# Mutating a nanobody against a bacterial HPt domain

The target is an HPt domain-containing protein from bacteria, and the sequence shown may be just one domain of it.

Target sequence: MTDELPKKHLFTTMNYLLDLNHLRALEEISPGGETYKFMSELCILFLKDAPSAIQDLSKALVKGDIKAITQQSYRLKSMSSSLGATYMSDLCLQIERAMSEIDKDMALARTLGEQLKDAFLVTRDQVQAYVAQLPKPK

Starting nanobody, numbered sequentially rather than by an antibody scheme: EVQLVESGGGLVQPGGSLRLSCTASGMIYSINLMGWYRQAPGNQRELAATIYDLIGTSYADSVKGRFTISRDKNTVYLQMNSLKPEDTAVYYCHLRILGSNERLRDYWGQGTQVTVSS

The two are predicted to dock like this:
Amino acid sequence: MTDELPKKHLFTTMNYLLDLNHLRALEEISPGGETYKFMSELCILFLKDAPSAIQDLSKALVKGDIKAITQQSYRLKSMSSSLGATYMSDLCLQIERAMSEIDKDMALARTLGEQLKDAFLVTRDQVQAYVAQLPKPK
Amino acid sequence: EVQLVESGGGLVQPGGSLRLSCTASGMIYSINLMGWYRQAPGNQRELAATIYDLIGTSYADSVKGRFTISRDKNTVYLQMNSLKPEDTAVYYCHLRILGSNERLRDYWGQGTQVTVSS
């Protein structure tokens, strides 16, 4: 048995993967009462930009480029926290912390980067499911 | 107390450009929107543009492609290009905050006049 995120139990950990209370808060502040438009566009933007940020972070981790690792983990942390993707945000924060130590823990950062790729796949599915269930305007 | 300071309005010819800015002073909690609503004479106030964080922009259909909203911390900018007479209105800076007690608070600027006239 591999020690992975419990993929078969995604629905029992849904709030940590994607914080529904955060999403509800965003629904409440939606401009002009256009909740579907606001939430769907926000989710679509995350789904478009997160893969490139993960790729840039992965390249930086391979190179051991501490400045680029810090920049890309901060960027991805910001994108994740804005949508309530708490698990991804926490992984990015741990990478930032690993790069802020006097003795940089590159092995940990690389392990966290691999976990982040897996975290995105399951988070993506939850974001897509959330959008599919949004009440559409008539 | 949150206060909104607006600038950038004025008189411009059709096809011209203006840039509005608005700075929020005071404490802002984590979840908030900033942007502009506008009100032409005889009409209700309507959304022109808003921005959430770094990524969540929304525009009225009538201004898409001509207006661009951007944000730097507590300051929001509205670049208004290819202005038309129908864009003439008072533009109000808007800040919406959802506090930790789930109470919505809306703050409005004093308004800045934008007039597009030949």

All structures and outcomes here are computed predictions, not measurements.

## 1. Y52G

Tyr52, in the nanobody's CDR2 loop, nestles against target residues Leu26, Phe38, Leu42 and Ser82, and hydrogen-bonds to the backbone of that serine. Y52G removes its side chain entirely.

The mutant ranks far worse than the starting sequence, which remains the working design. The model cannot place it on the target with confidence, probably because glycine leaves a largely hydrophobic patch uncovered and gives up the hydrogen bond.

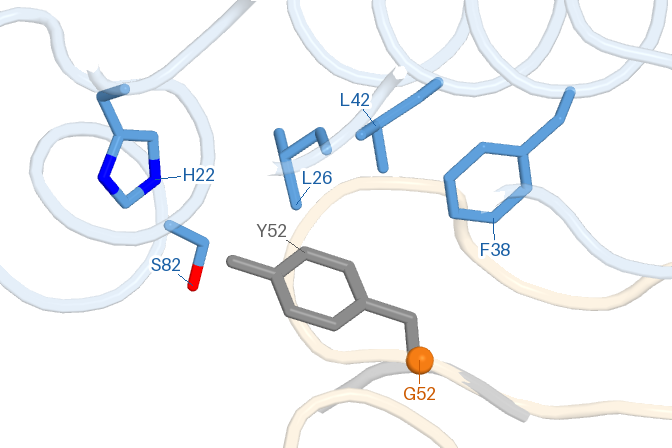
Y52G overlaid on the earlier design's pose, with the old side chain in gray, the new residue in orange and target His22, Leu26, Phe38, Leu42 and Ser82 in blue. The close-ups each come from a single predicted structure, whose polar contacts are dashed; only those that persist from model to model count as bonds in the text.

## 2. N32V/L33F/R96L/L98W

In CDR1, Asn32 grazes target Ile29, while Leu33 lies against target Ile29, Pro31 and Phe38. In CDR3, Arg96 leans on target Ile29 and Leu98 on target Ala25. The mutations turn the polar residues hydrophobic and the leucines aromatic.

Together they are predicted to impair binding, and they are dropped. No reliable bound structure emerges. The larger rings may crowd spots that suit leucine, but no single mutation can be blamed.

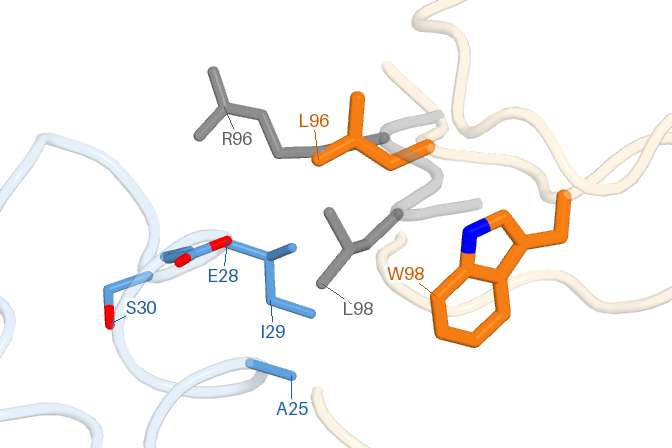
L98W and R96L superimposed on the earlier pose, beside target Ala25, Glu28, Ile29 and Ser30.

## 3. I31V/L33I/S58D/L98M

The nanobody's Ile31, in CDR1, touches target His22 and Ile29, and its Ser58, in CDR2, brushes target Pro31 and Glu41. This mutant shortens the first, makes the second acidic, and reshapes the leucines at 33 and 98.

By the model, it is much less likely to bind, so the working design stays. There is no dependable pose to inspect. Aspartate might be repelled by target Glu41, or several small changes in hydrophobic shape might add up to a poor fit.

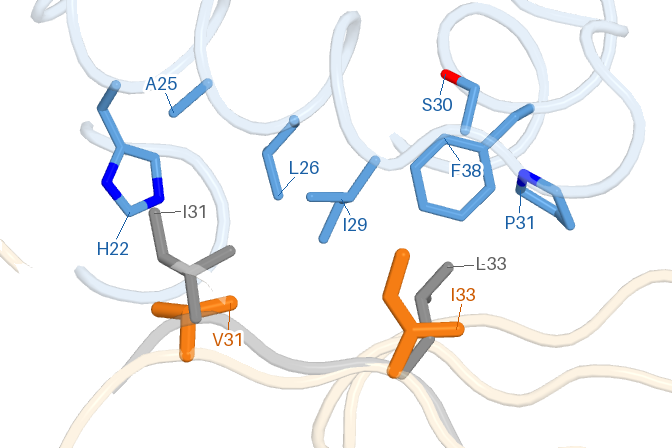
I31V and L33I on the earlier pose, among target His22, Ala25, Leu26, Ile29, Ser30, Pro31 and Phe38.

## 4. Y52F

Y52F keeps the nanobody ring that sits against target Leu26, Phe38 and Leu42. It removes only the hydroxyl, the side chain's means of bonding to the backbone of target Ser82.

The mutation is predicted to destabilize the complex severely, and tyrosine stays. The model no longer settles on a binding mode, which suggests that the ring alone is not enough. A hydrogen bond is directional, and this one may fix the ring's place on the hydrophobic patch.

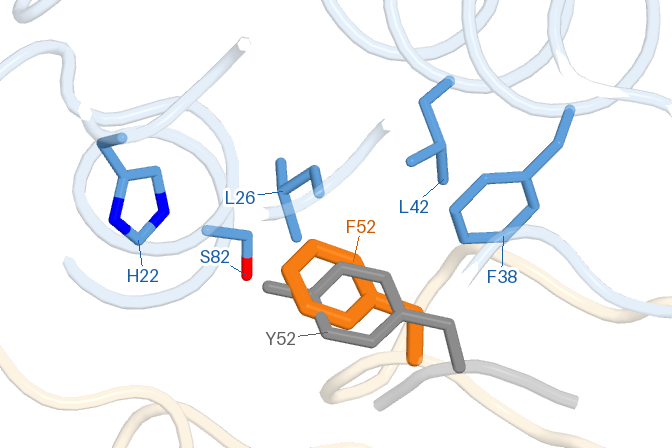
Y52F with target His22, Leu26, Phe38, Leu42 and Ser82.

## 5. Y59W

Tyr59, in CDR2, hydrogen-bonds through its backbone to target Lys37. Y59W gives it a larger ring.

The mutant ranks about the same as the working design and is not adopted. Trp59 only skims target Lys37, and the nanobody's framework Lys64 no longer sits near that like charge. Losing a bond and easing a repulsion may cancel out, or this edge of the interface may matter little.

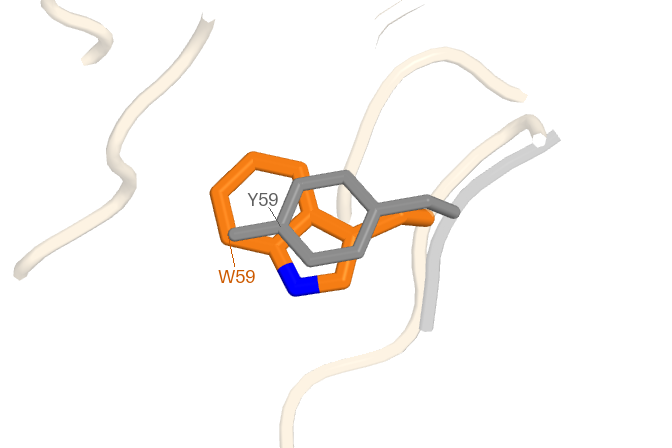
Y59W, with no target residue near enough to be drawn.

## 6. L98G

Leu98 gives CDR3 a hydrophobic contact with Ala25, on a target helix. L98G strips that side chain away.

The result is a far poorer predicted binder and is set aside. With no trustworthy pose, the reason has to be inferred: glycine offers nothing to cover the alanine, and its flexibility may make the loop costlier to hold in a binding shape.

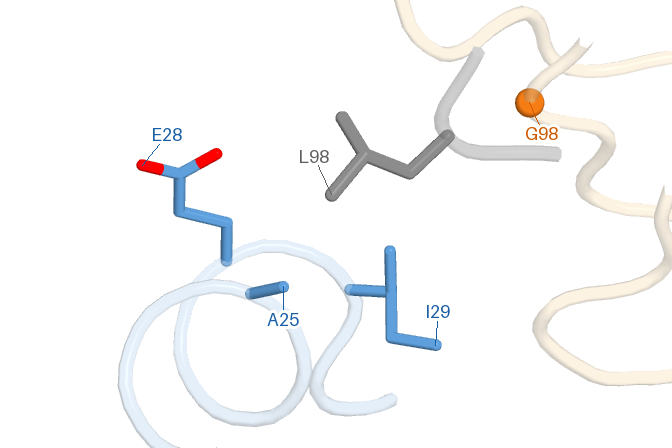
L98G laid over the earlier pose, next to target Ala25, Glu28 and Ile29.

## 7. L98P

The same leucine, resting on target Ala25, now becomes proline, whose ring closes onto its own backbone.

L98P is predicted to improve binding greatly, and this mutant becomes the working design. Pro98 keeps the contact with target Ala25 and also meets Glu28 and Ile29 on the same helix. Elsewhere in the nanobody, Ile31 shifts from target Ile29 to Ala25, Tyr52 reaches target Ile29, and Arg96 gains a hydrogen bond to the backbone of target Ser30. Its Thr50 loses touch with target Pro31, and its Tyr59 gives up the bond to target Lys37.

A compact, rigid residue plausibly lets CDR3 settle more snugly against the helix, outweighing those losses.

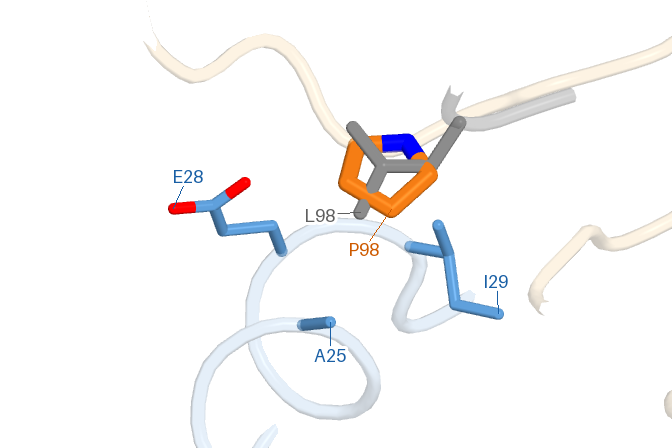
L98P with target Ala25, Glu28 and Ile29.

## 8. I31A/D53S/G56A/R105Q

In the working design, Ile31 contacts target His22, Ala25 and Leu26. In CDR2, Asp53 hydrogen-bonds to target Ser82, and Gly56 lightly touches target Phe38 and Leu42. Arg105, in CDR3, bonds to the backbone of target Glu28. The mutations add a methyl group at 56 and shorten the other side chains.

This combination ranks far worse and is not kept. The model finds no convincing arrangement for it. Lost packing and weakened hydrogen bonds are both plausible causes, but they cannot be separated here.

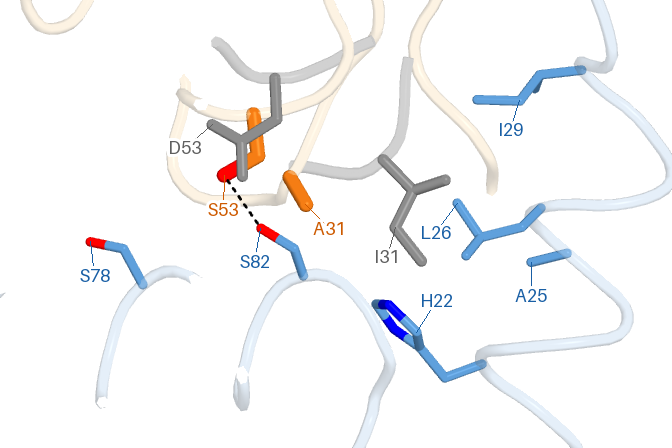
I31A and D53S with target His22, Ala25, Leu26, Ile29, Ser78 and Ser82.

## 9. S58I

The nanobody's Ser58 makes only glancing contact with Pro31, in a target loop. S58I puts a branched hydrophobic side chain there.

Predicted binding is essentially unchanged, so the working design keeps serine. Ile58 does press against target Pro31 and Phe38, and the nanobody's Ile31 regains target Ile29. There appears to be room for isoleucine, but the contacts do not explain why the extra packing brings no gain.

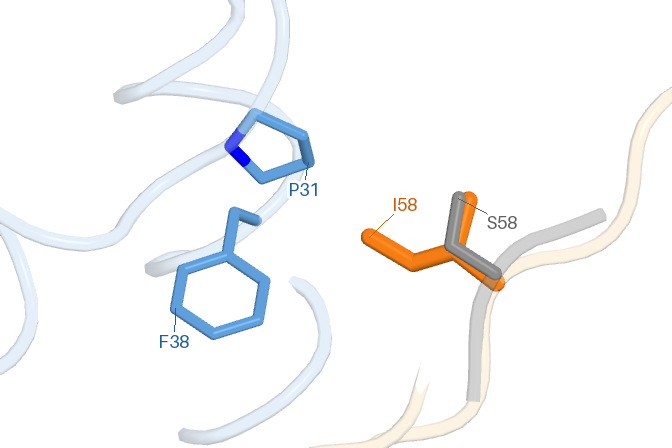
S58I beside target Pro31 and Phe38.

## 10. Y52V/R96L/I97Y/P98V

The nanobody's Tyr52 now hydrogen-bonds to target His22 as well as the Ser82 backbone, while covering its hydrophobic patch. In CDR3, Arg96 lies along target Ile29 and bonds to the Ser30 backbone, Ile97 just reaches target Ile29, and Pro98 sits on the target helix. All four are replaced.

The mutant is far less likely to bind, by the model, and is discarded. Its position on the target is uncertain. Valine can supply neither the ring nor the hydroxyl of Tyr52, a likely cause given mutants 1 and 4, though the CDR3 mutations may contribute.

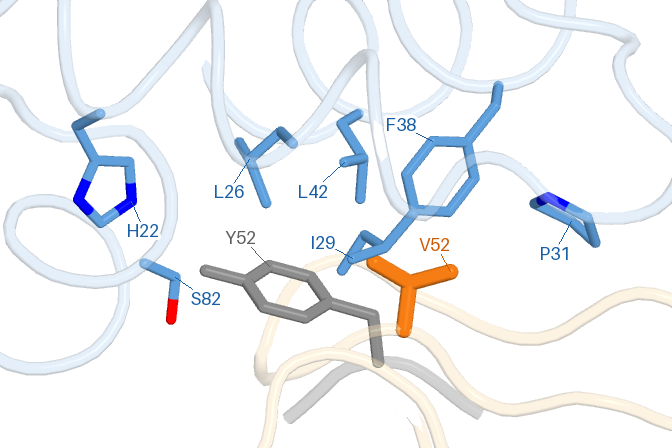
Y52V mapped onto the earlier pose, with target His22, Leu26, Ile29, Pro31, Phe38, Leu42 and Ser82.

## 11. I31T/L33I/S58E/S100T

The nanobody's Ile31, against target His22, Ala25 and Leu26, becomes polar, and its Leu33, against target Ile29 and Pro31, changes its branching. Its Ser58, at the fringe of target Pro31, turns acidic. Ser100 in CDR3, which grazes target Glu28, gains a methyl group.

These mutations are predicted to destabilize the complex greatly, and none is carried forward. No clear pose results. Mutant 3 also combines a smaller residue at 31, L33I and an acid at 58, so one of those shared features may be responsible.

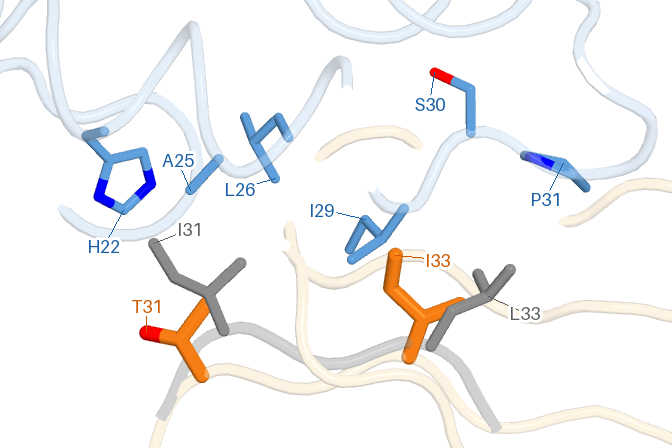
I31T and L33I overlaid on the earlier pose, near target His22, Ala25, Leu26, Ile29, Ser30 and Pro31.

## 12. Y52I/D53L/G56M/R96Y

Here the nanobody's Tyr52 and Asp53, both hydrogen-bonded to target Ser82, become aliphatic. Its Gly56, close to target Phe38 and Leu42, grows into methionine, and tyrosine replaces the Arg96 that engages target Ile29 and Ser30.

The mutant ranks far below the working design, which is retained. The model cannot dock it reliably. Added hydrophobic bulk apparently does not make up for the lost hydrogen bonds and fit, although the loss of Tyr52 alone might account for the result.

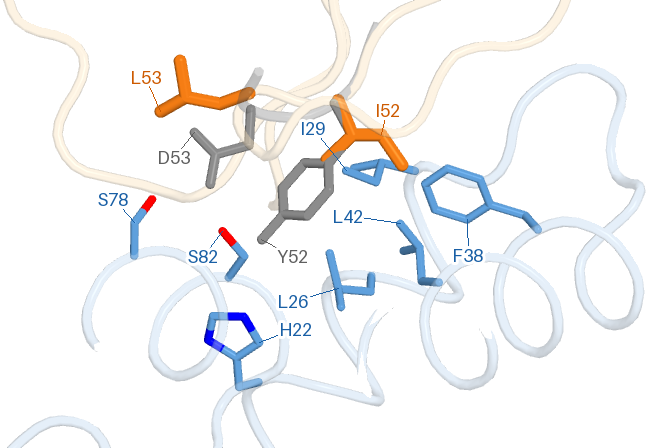
Y52I and D53L on the earlier pose, with target His22, Leu26, Ile29, Phe38, Leu42, Ser78 and Ser82.

## 13. I31L/L33W/Y52Q/S58W

Tryptophans replace the nanobody's Leu33, which rests on target Ile29 and Pro31, and its Ser58, which brushes that proline. Its Ile31, on the helix bearing target Ala25, becomes leucine, and glutamine takes the place of Tyr52 beside target Phe38 and Ser82.

Binding is predicted to be badly impaired, and the mutations are left behind. Without a credible pose, the cause is uncertain. Glutamine can form hydrogen bonds but lacks tyrosine's reach and flat surface, and the tryptophans may crowd the target loop.

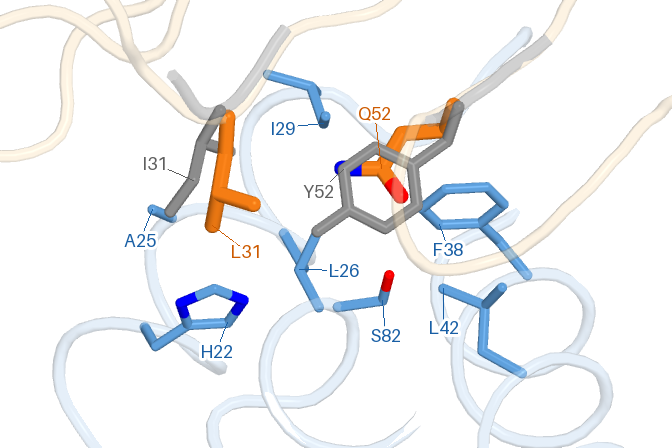
Y52Q and I31L superimposed on the earlier pose, among target His22, Ala25, Leu26, Ile29, Phe38, Leu42 and Ser82.

## 14. Y29P/S58I/I97F/P98L

The nanobody's Tyr29, in CDR1, has no lasting contact with the target. Its Ser58 and Ile97 lightly touch target Pro31 and Ile29, respectively. Its Pro98, which sits against target Ala25, Glu28 and Ile29, returns to leucine.

This mutant is a better predicted binder and becomes the working design. Ile58 fits against target Pro31 and Phe38, and Leu98 keeps target Ala25 and Glu28 but not Ile29. The new Pro29 makes no steady target contact, and Phe97 only grazes target Ile29. Elsewhere in the nanobody, Leu33 picks up target Ser30 and Leu104 picks up target Ile29, while Tyr52 loses that isoleucine and Gly99 loses a backbone hydrogen bond to target Glu28.

No single mutation can take the credit. S58I alone makes little difference, and proline ranks far better than leucine at 98 in mutant 7. Pro29 or Phe97 may reshape the loops so that the other residues fit better, but the contacts do not settle this.

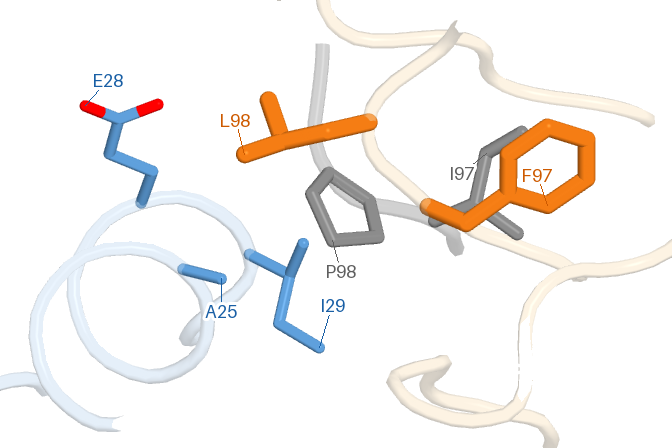
P98L and I97F with target Ala25, Glu28 and Ile29.

## 15. E102N

Glu102, in CDR3, makes no consistent contact with the target. E102N exchanges it for a shorter, neutral side chain.

By the model, the mutant is about as likely to bind as the working design, so glutamate stays. Asn102 also lacks a steady contact, which probably explains the indifference. The nanobody's Ile58 now touches target Glu34, with no evident benefit.

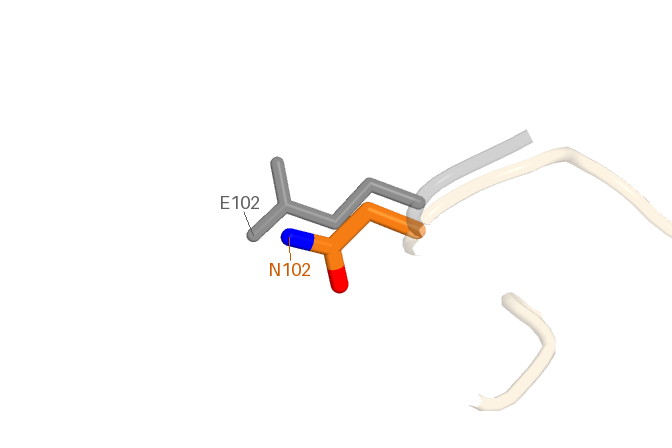
E102N, with no target residue close enough to show.

## What this target wants from a binder

The best design overall is mutant 14. It differs from the start by Y29P/S58I/I97F and ranks far better, with moderate confidence in its predicted interface.

Final sequence: EVQLVESGGGLVQPGGSLRLSCTASGMIPSINLMGWYRQAPGNQRELAATIYDLIGTIYADSVKGRFTISRDKNTVYLQMNSLKPEDTAVYYCHLRFLGSNERLRDYWGQGTQVTVSS

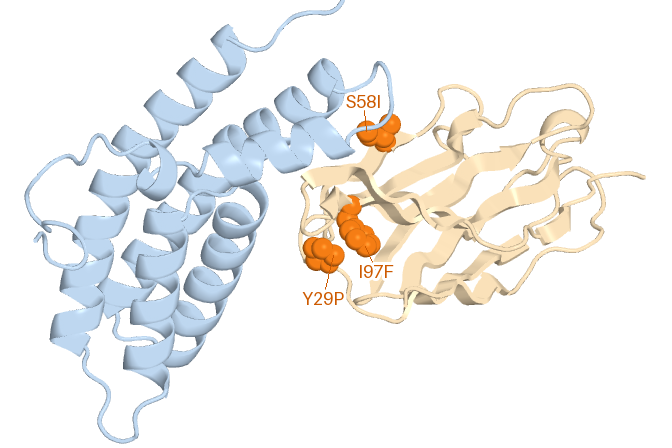
The whole final complex, with the target in pale blue, the nanobody in pale orange and the side chains that differ from the start as orange spheres.

Most clearly, the predictions favor tyrosine at nanobody position 52, covering target Leu26, Phe38 and Leu42 and hydrogen-bonding to target His22 and the Ser82 backbone. Every mutant without it ranks far worse, even the one with phenylalanine. Nearby in CDR2, Asp53 bonds to target Ser82 and Ile55 meets target Leu45.

Along the target's helix and loop from His22 to Pro31, the best design presents aliphatic side chains: Ile31, Leu33, framework Leu47, Ile58, Leu98 and Leu104. Its Arg96 adds packing on target Ile29 and a bond to the Ser30 backbone. Position 98 favors proline or leucine, apparently depending on the rest of the sequence. The case for keeping the nanobody's Ile31, Leu33, Asp53 and Arg96 is less direct, since they are only ever mutated in groups, and Pro29, Ile58 and Phe97 are favored only as part of a combination.

The predictions argue against replacing Tyr52 or putting glycine at 98. More tentatively, they disfavor smaller residues at nanobody position 31, aromatic bulk at 33 and acids at 58. The mutations tried at positions 59 and 102 make little predicted difference.